Nanobody variants against a RelE/ParE family toxin

The target was a RelE/ParE family toxin from a type II toxin-antitoxin system. The site comprised a strand near its N terminus and two helical stretches.

Target sequence: MKLKVLPRAVRDLAGIHAYIGADNEAAADAVAARIKKSLVLITLRPEIGRPTPQSRIREHSVPGLPYVLPYRVRGETVEVLRVFHTSRERPSKWIG

Starting nanobody: QLQLVETGGGLVKPGGSLRLSCVVSGFTISEYTLAWVRQAPGKELEWVSSILALVNLAYYEDSVKGRFTISTDNAKNTLYLQMSSLKPEDTAVYYCARSSEYDWGDIDSLDHWGQGTQVTVSS

Computed backbone of the complex, before any changes:
């Protein structure tokens, strides 16, 4: 499978890194590395995410961190929609 | 002002190595995807490699896998392309470019480009 990370998800990553990195850059880098492993995992095994009410959208919880990766499969591409902190109120839908 | 400036091109013999640099100003590379794209004489633009700098996630065009390595130094706001085992077919102008999304192989998403640096692989 191929991986696509949508513009909002790229911005989410940057925001997470900036927020944590303001106090501890090494911790921010470690979180980024853990998120990378999850991005690689869902690309290799796109069925591991839990289904959501939106058709063809799944969620993968990043192990040991309070982040979720909503994604969808289109053809041979896994499209990551967000990198979302689980303490925030979830939107009613990931797209739109 | 937003700028991407490539350096490190030149003439090299087949089997040789070069490292290209792209120094970026006007934006933080960790907030974007960065790419290398090349154009051989008389050919169309060809995507070479992309990196999502923040997580160090990289993809490569099949013909350069194992020979080229894309990387970043976020502290220096600089993108690199380490090229090894160079072939005459690698002769091209090499551009660095930026995108708001990470999508390997998609040149159309690239919104800002450098001026390019010439790489010539010749006996």
């Amino acid at each position: 499978m191929k991986l696509k990370v949508l513009p909002r998800a790229v911005r989410d990553l940057a925001g997470i890194h900036a927020y944590i990195g303001a106090d501890n850059e090494a911790a921010a880098d470690a979180v980024a590395a853990r998120i990378k492993k999850s991005l690689v995992l869902i690309t290799l095994r796109p069925e591991i995410g839990r289904p959501t009410p939106q058709s063809r959208i799944r969620e993968h919880s990043v192990p040991g961190l309070p982040y979720v990766l909503p994604y969808r499969v289109r053809g041979e591409t896994v499209e990551v929609l967000r990198v979302f902190h689980t303490s925030r109120e979830r939107p009613s839908k990931w797209i739109g | 002002q937003l700028q991407l400036v490539e350096t490190g091109g030149g003439l090299v013999k087949p089997g040789g190595s070069l490292r290209l640099s792209c120094v970026v100003s006007g934006f933080t590379i960790s907030e974007y995807t960065l790419a290398w794209v090349r154009q051989a004489p008389g050919k169309e633009l060809e995507w070479v490699s992309s990196i999502l700098a923040l997580v160090n996630l990289a993809y490569y065009e099949d013909s350069v896998k194992g020979r080229f390595t894309i990387s970043t130094d976020n502290a220096k706001n600089t993108l690199y392309l380490q090229m090894s085992s160079l072939k005459p077919e690698d002769t091209a102008v090499y551009y660095c470019a930026r995108s708001s999304e990470y999508d390997w192989g998609d040149i159309d998403s690239l919104d800002h480009w450098g001026q390019g640096t010439q790489v010539t692989v010749s006996s």

All structures and all changes in binding described here were computed, not measured. Numbering is sequential along each chain and follows no antibody scheme, and residues belong to the nanobody unless marked as the target's. Each variant was built on the template, the best design up to that point.

Phenylalanine in place of Tyr102, in CDR3, was predicted to strengthen binding greatly, and this variant became the template. The residue kept its packing and backbone hydrogen bond with target Val5 but stopped packing against target Leu3. Elsewhere, CDR2 gained contacts with target Leu13 and Ile35, and Trp104 hydrogen-bonded to the target Leu3 backbone. Removing the hydroxyl may have let the ring settle better in nonpolar surroundings.

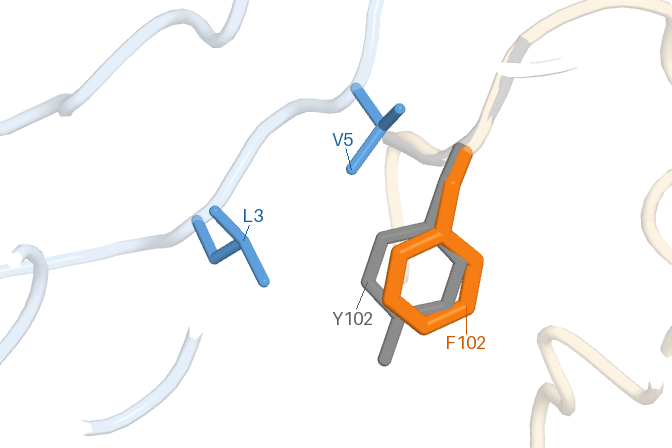
Phenylalanine (orange) in place of Tyr102 (gray), with target Leu3 and Val5 (blue). In every panel, a dashed line is a polar contact in that particular model; some don't hold up in repeat predictions, and the text doesn't count them.

With valine in place of Leu57 and isoleucine in place of Asp103, computed binding went down. Val57 in CDR2 still lay against target Lys36, but Ile103 could not make the aspartate's salt bridges to target Lys2 and Lys4, which was the likelier cost.

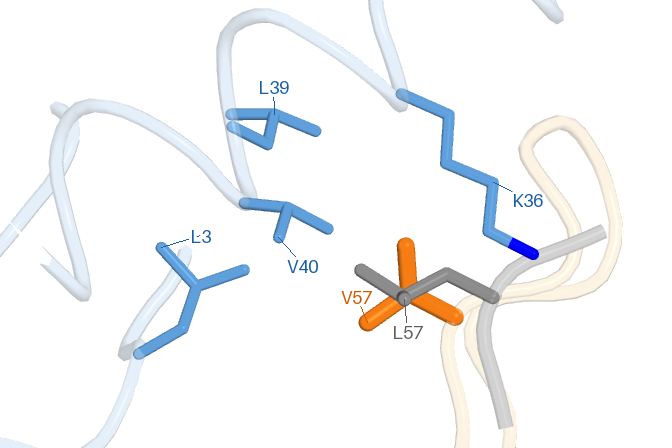
Valine in place of Leu57, with target Leu3, Lys36, Leu39 and Val40.

Tyrosine in place of Leu52, together with arginine in place of Phe102, made predicted binding far weaker. No reliable bound arrangement emerged. Leu52 had rested on target Val10 and Leu13, and Phe102 on target Val5, so added bulk and charge probably suited these nonpolar spots poorly.

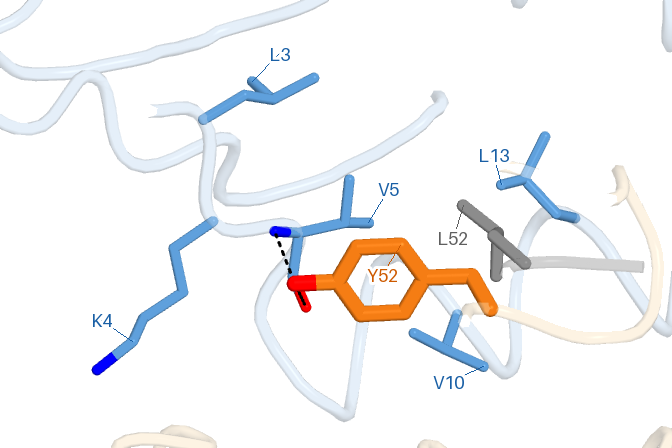
Tyrosine in place of Leu52, with target Leu3, Lys4, Val5, Val10 and Leu13.

Tyrosine in place of Ser100 and lysine in place of Glu101 sharply lowered computed binding. Tyr100 packed against target Pro7, which serine had only grazed. Lys101, however, put a positive charge beside target Lys4 where there had been a salt bridge, plausibly outweighing that packing.

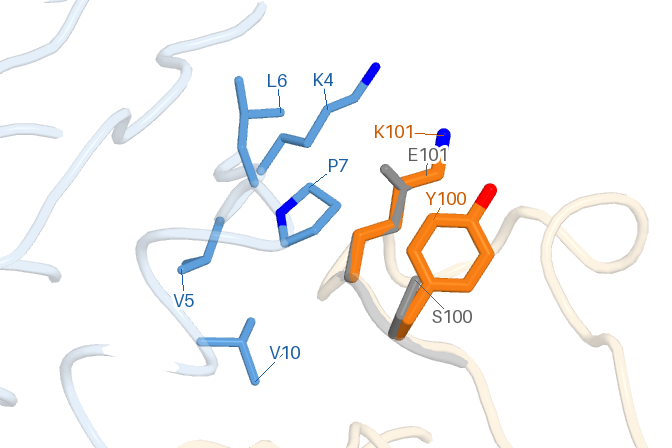
Tyrosine in place of Ser100 and lysine in place of Glu101, with target Lys4 to Pro7 and Val10.

Threonine in place of Glu31, in CDR1, left predicted binding about the same and was not kept. Both side chains merely brushed target Val10 and Ala14, so there seemed little to gain or lose.

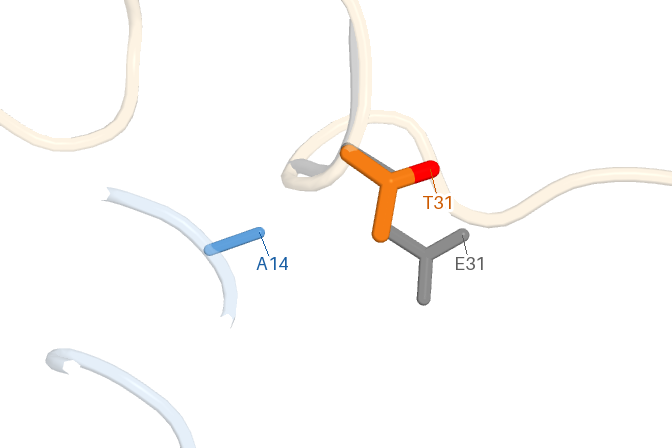
Threonine in place of Glu31, with target Ala14.

Glycine in place of Val55 and tyrosine in place of Glu101 were predicted to weaken binding greatly, leaving the nanobody's placement uncertain. Glycine had no side chain to fill the space among target Leu13, Ala32, Ile35 and Lys36, and tyrosine had no charge to pair with target Lys4. Either loss could have been responsible.

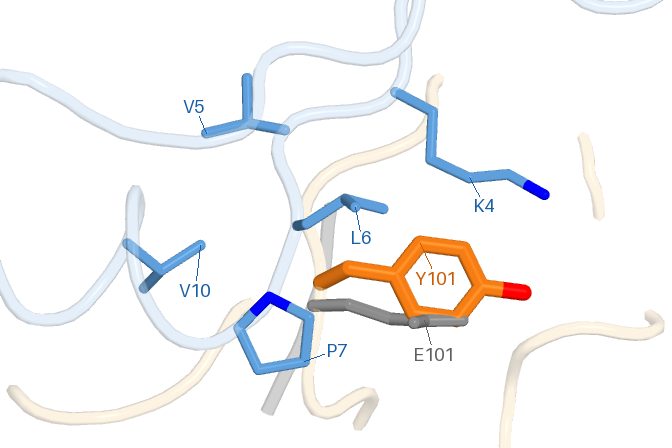
Tyrosine in place of Glu101, with target Lys4 to Pro7 and Val10.

With tryptophan in place of Ser100 and valine in place of Phe102, computed binding fell steeply. The complex was too uncertain for contacts to be read. Tryptophan may have crowded the area near target Pro7, or valine may have been too small to stand in for the ring at target Val5.

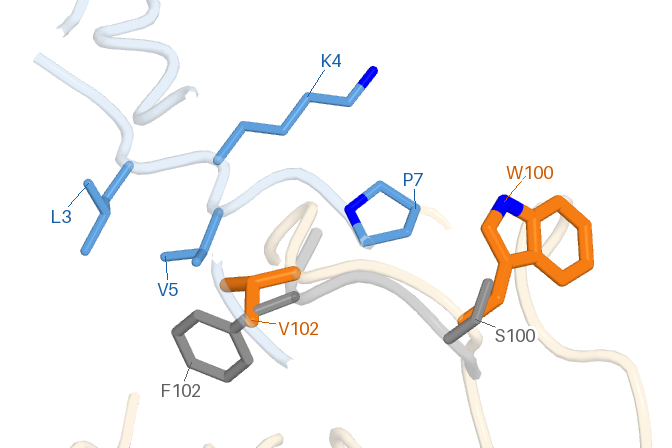
Tryptophan in place of Ser100 and valine in place of Phe102, with target Leu3, Lys4, Val5 and Pro7.

Serine in place of both Leu54 and Phe102 gave much weaker predicted binding. Ser54 still touched target Leu13 but lost target Ala14 and His17, while Ser102 kept its hydrogen bond and contact with target Val5. Val55 lost some packing, and Asp103 its salt bridge to target Lys2, suggesting a generally looser interface.

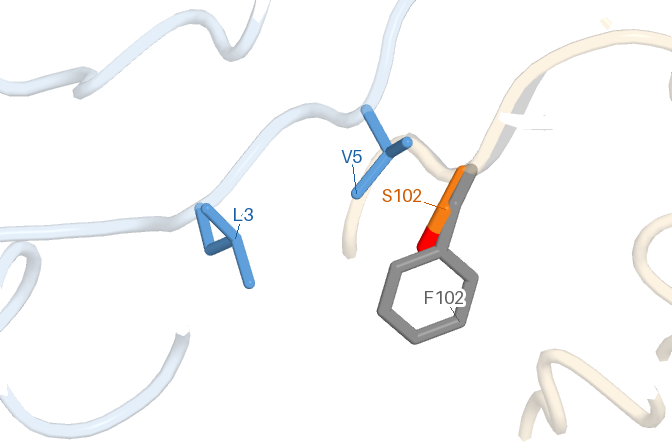
Serine in place of Phe102, with target Leu3 and Val5.

Phenylalanine in place of Val55 and arginine in place of Asn56 lowered computed binding. Arg56 preserved the backbone hydrogen bond to target Lys36, but Phe55 no longer packed against that lysine. Leu52 and Leu54 both came away from target Leu13, as though the ring had wedged CDR2 outward.

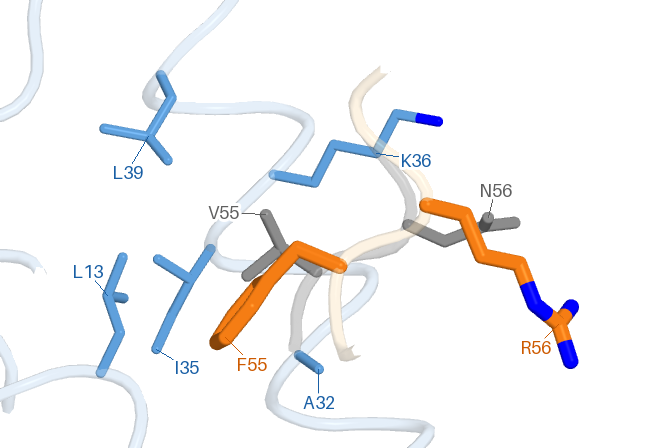
Phenylalanine in place of Val55 and arginine in place of Asn56, with target Leu13, Ala32, Ile35, Lys36 and Leu39.

Isoleucine in place of Val55 and aspartate in place of Asn56 made little difference to predicted binding, and the template stayed. Isoleucine, branched near the backbone like valine, kept most of its packing, and Asp56 held the backbone hydrogen bond to target Lys36. New contacts between Tyr59 and target Leu3 may have offset losses elsewhere.

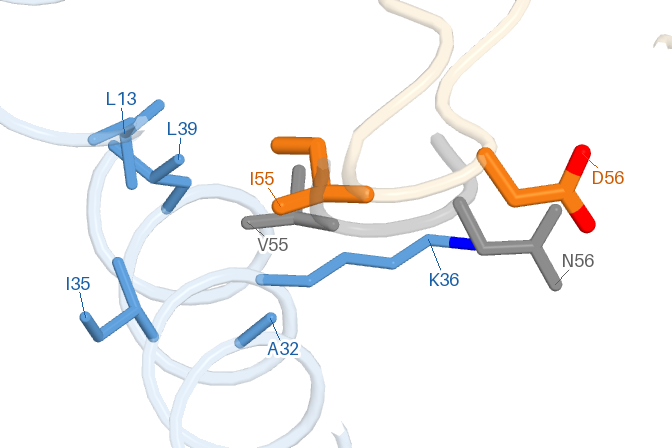
Isoleucine in place of Val55 and aspartate in place of Asn56, with target Leu13, Ala32, Ile35, Lys36 and Leu39.

With methionine in place of Ser30 and glutamine in place of Asn56, computed binding held about level, and neither edit was kept. Met30 reached target His17 without evident benefit. The hydrogen bond from position 56 again survived, as expected of one made through the backbone.

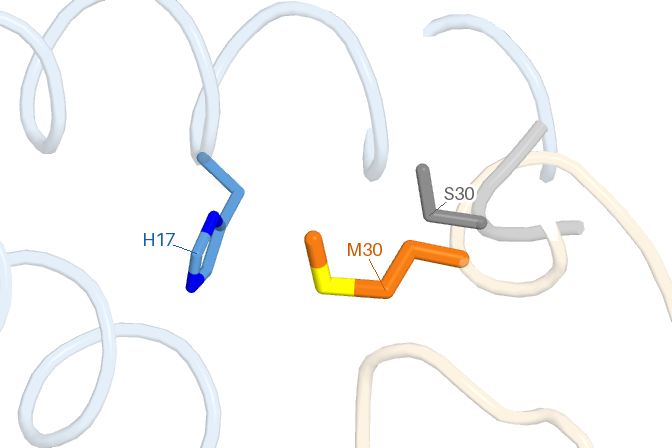
Methionine in place of Ser30, with target His17.

Valine in place of Leu52 and leucine in place of Val55 were predicted to weaken binding severely. The shorter Val52 lost its hold on target Val10 and Leu13, and Leu55 gave up target Ala32 and Ile35. CDR3 also lost bonds to target Lys2. Length and branching apparently mattered here, beyond being nonpolar.

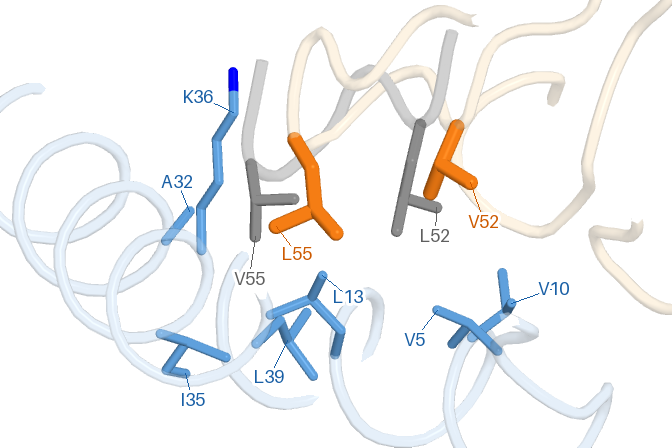
Valine in place of Leu52 and leucine in place of Val55, with target residues including Val10, Leu13, Ala32 and Lys36.

Serine in place of Leu54 and proline in place of Trp104 raised computed binding, and both entered the template. The contacts did not explain this: Ser54 retained only target Leu13, and Pro104 just grazed target Leu3, without the tryptophan's packing against target Lys2. Proline may have stiffened CDR3, though neither edit was tested alone. Since Ser54 was tolerated here, the earlier double-serine loss more likely came from position 102.

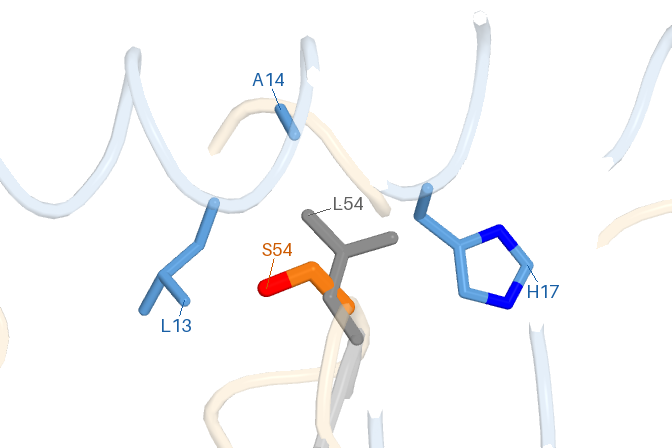
Serine in place of Leu54, with target Leu13, Ala14 and His17.

With isoleucine in place of Ser30 and tryptophan in place of Glu31, predicted binding was stronger, and both were carried forward. Trp31 spread over target Arg11, Ala14 and Gly15, where glutamate had met only the alanine, while Ile30 stayed at the margin. The small helix residues probably left room for a flat ring. Ser54 also gained contact with target Ala14, and Leu57 with target Leu39.

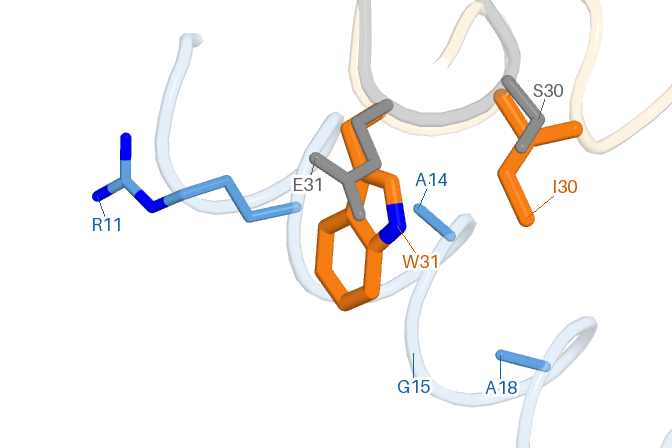
Isoleucine in place of Ser30 and tryptophan in place of Glu31, with target Arg11, Ala14, Gly15 and Ala18.

Methionine in place of Leu57 left computed binding essentially unchanged and was not adopted. It reached target Leu3 while keeping target Lys36 and Leu39, so either nonpolar side chain seemed adequate.

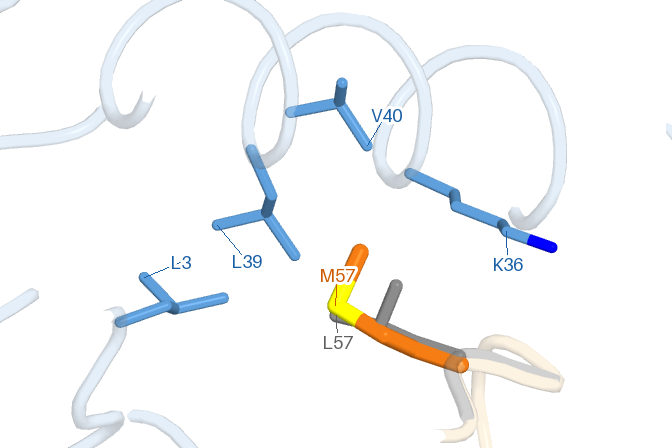
Methionine in place of Leu57, with target Leu3, Lys36, Leu39 and Val40.

Glycine in place of Ser100 was about neutral for predicted binding, so serine stayed. Both only skimmed target Pro7 and Val10, suggesting that the hydroxyl contributed little.

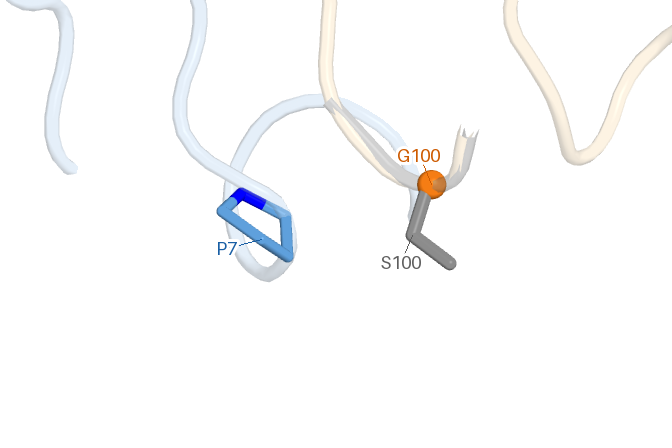
Glycine in place of Ser100, with target Pro7.

Threonine in place of Ser54 and lysine in place of Phe102 sent computed binding far down. Thr54 traded target Ala14 for His17. Lys102 lost the packing and backbone hydrogen bond along the target strand, the nanobody shifted, and Glu101 parted from target Lys4. A positive charge in the ring's nonpolar seat was the likelier cause.

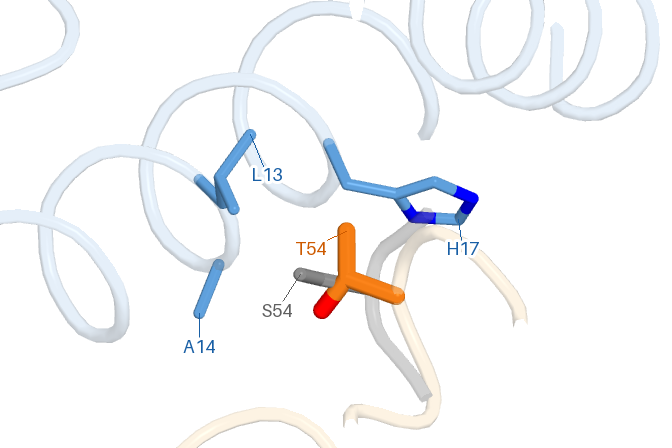
Threonine in place of Ser54, with target Leu13, Ala14 and His17.

Valine in place of Ile30 and aspartate in place of Phe102 made predicted binding much weaker, with no dependable model of the complex. Ile30 had hardly met the target, so suspicion fell on trading the ring for a charge beside target Leu3 and Val5.

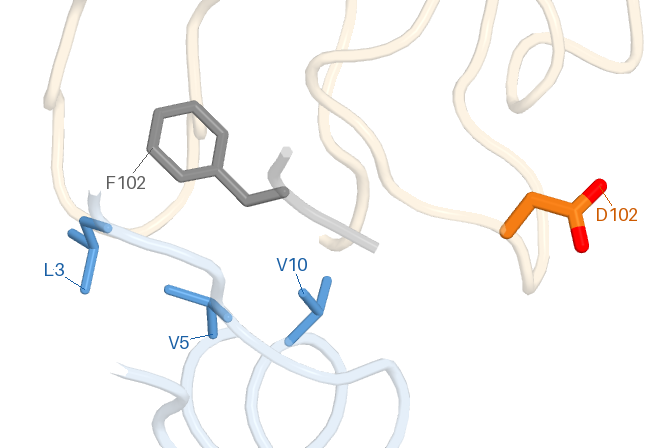
Aspartate in place of Phe102, laid onto the template's pose, with target Leu3, Val5 and Val10.

The best design overall carried Ile30, Trp31, Ser54, Phe102 and Pro104. Its predicted binding was far stronger than the starting nanobody's, and its interface was modelled with confidence.

Final sequence: QLQLVETGGGLVKPGGSLRLSCVVSGFTIIWYTLAWVRQAPGKELEWVSSILASVNLAYYEDSVKGRFTISTDNAKNTLYLQMSSLKPEDTAVYYCARSSEFDPGDIDSLDHWGQGTQVTVSS

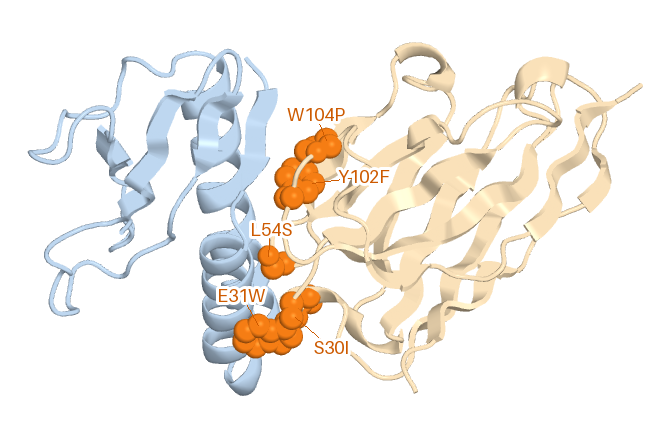
The final complex, with the target pale blue, the nanobody pale orange and the side chains that differ from the start as orange spheres.

Along the target strand, the predictions favored phenylalanine at 102, packed against target Leu3 and Val5 and backbone-paired with the latter, flanked by acidic residues at 101 and 103 facing target Lys2 and Lys4. Against the helices they favored leucine at 52, valine or isoleucine at 55, and leucine or methionine at 57. Trp31 with Ile30, and Ser54 with Pro104, were favored as pairs, while position 56 tolerated several polar side chains. Predicted binding was weaker in variants with a charged or small residue at 102, no acid at 101 or 103, a replacement for Leu52, or a large ring at 55 or 100, although each of these came with a second edit.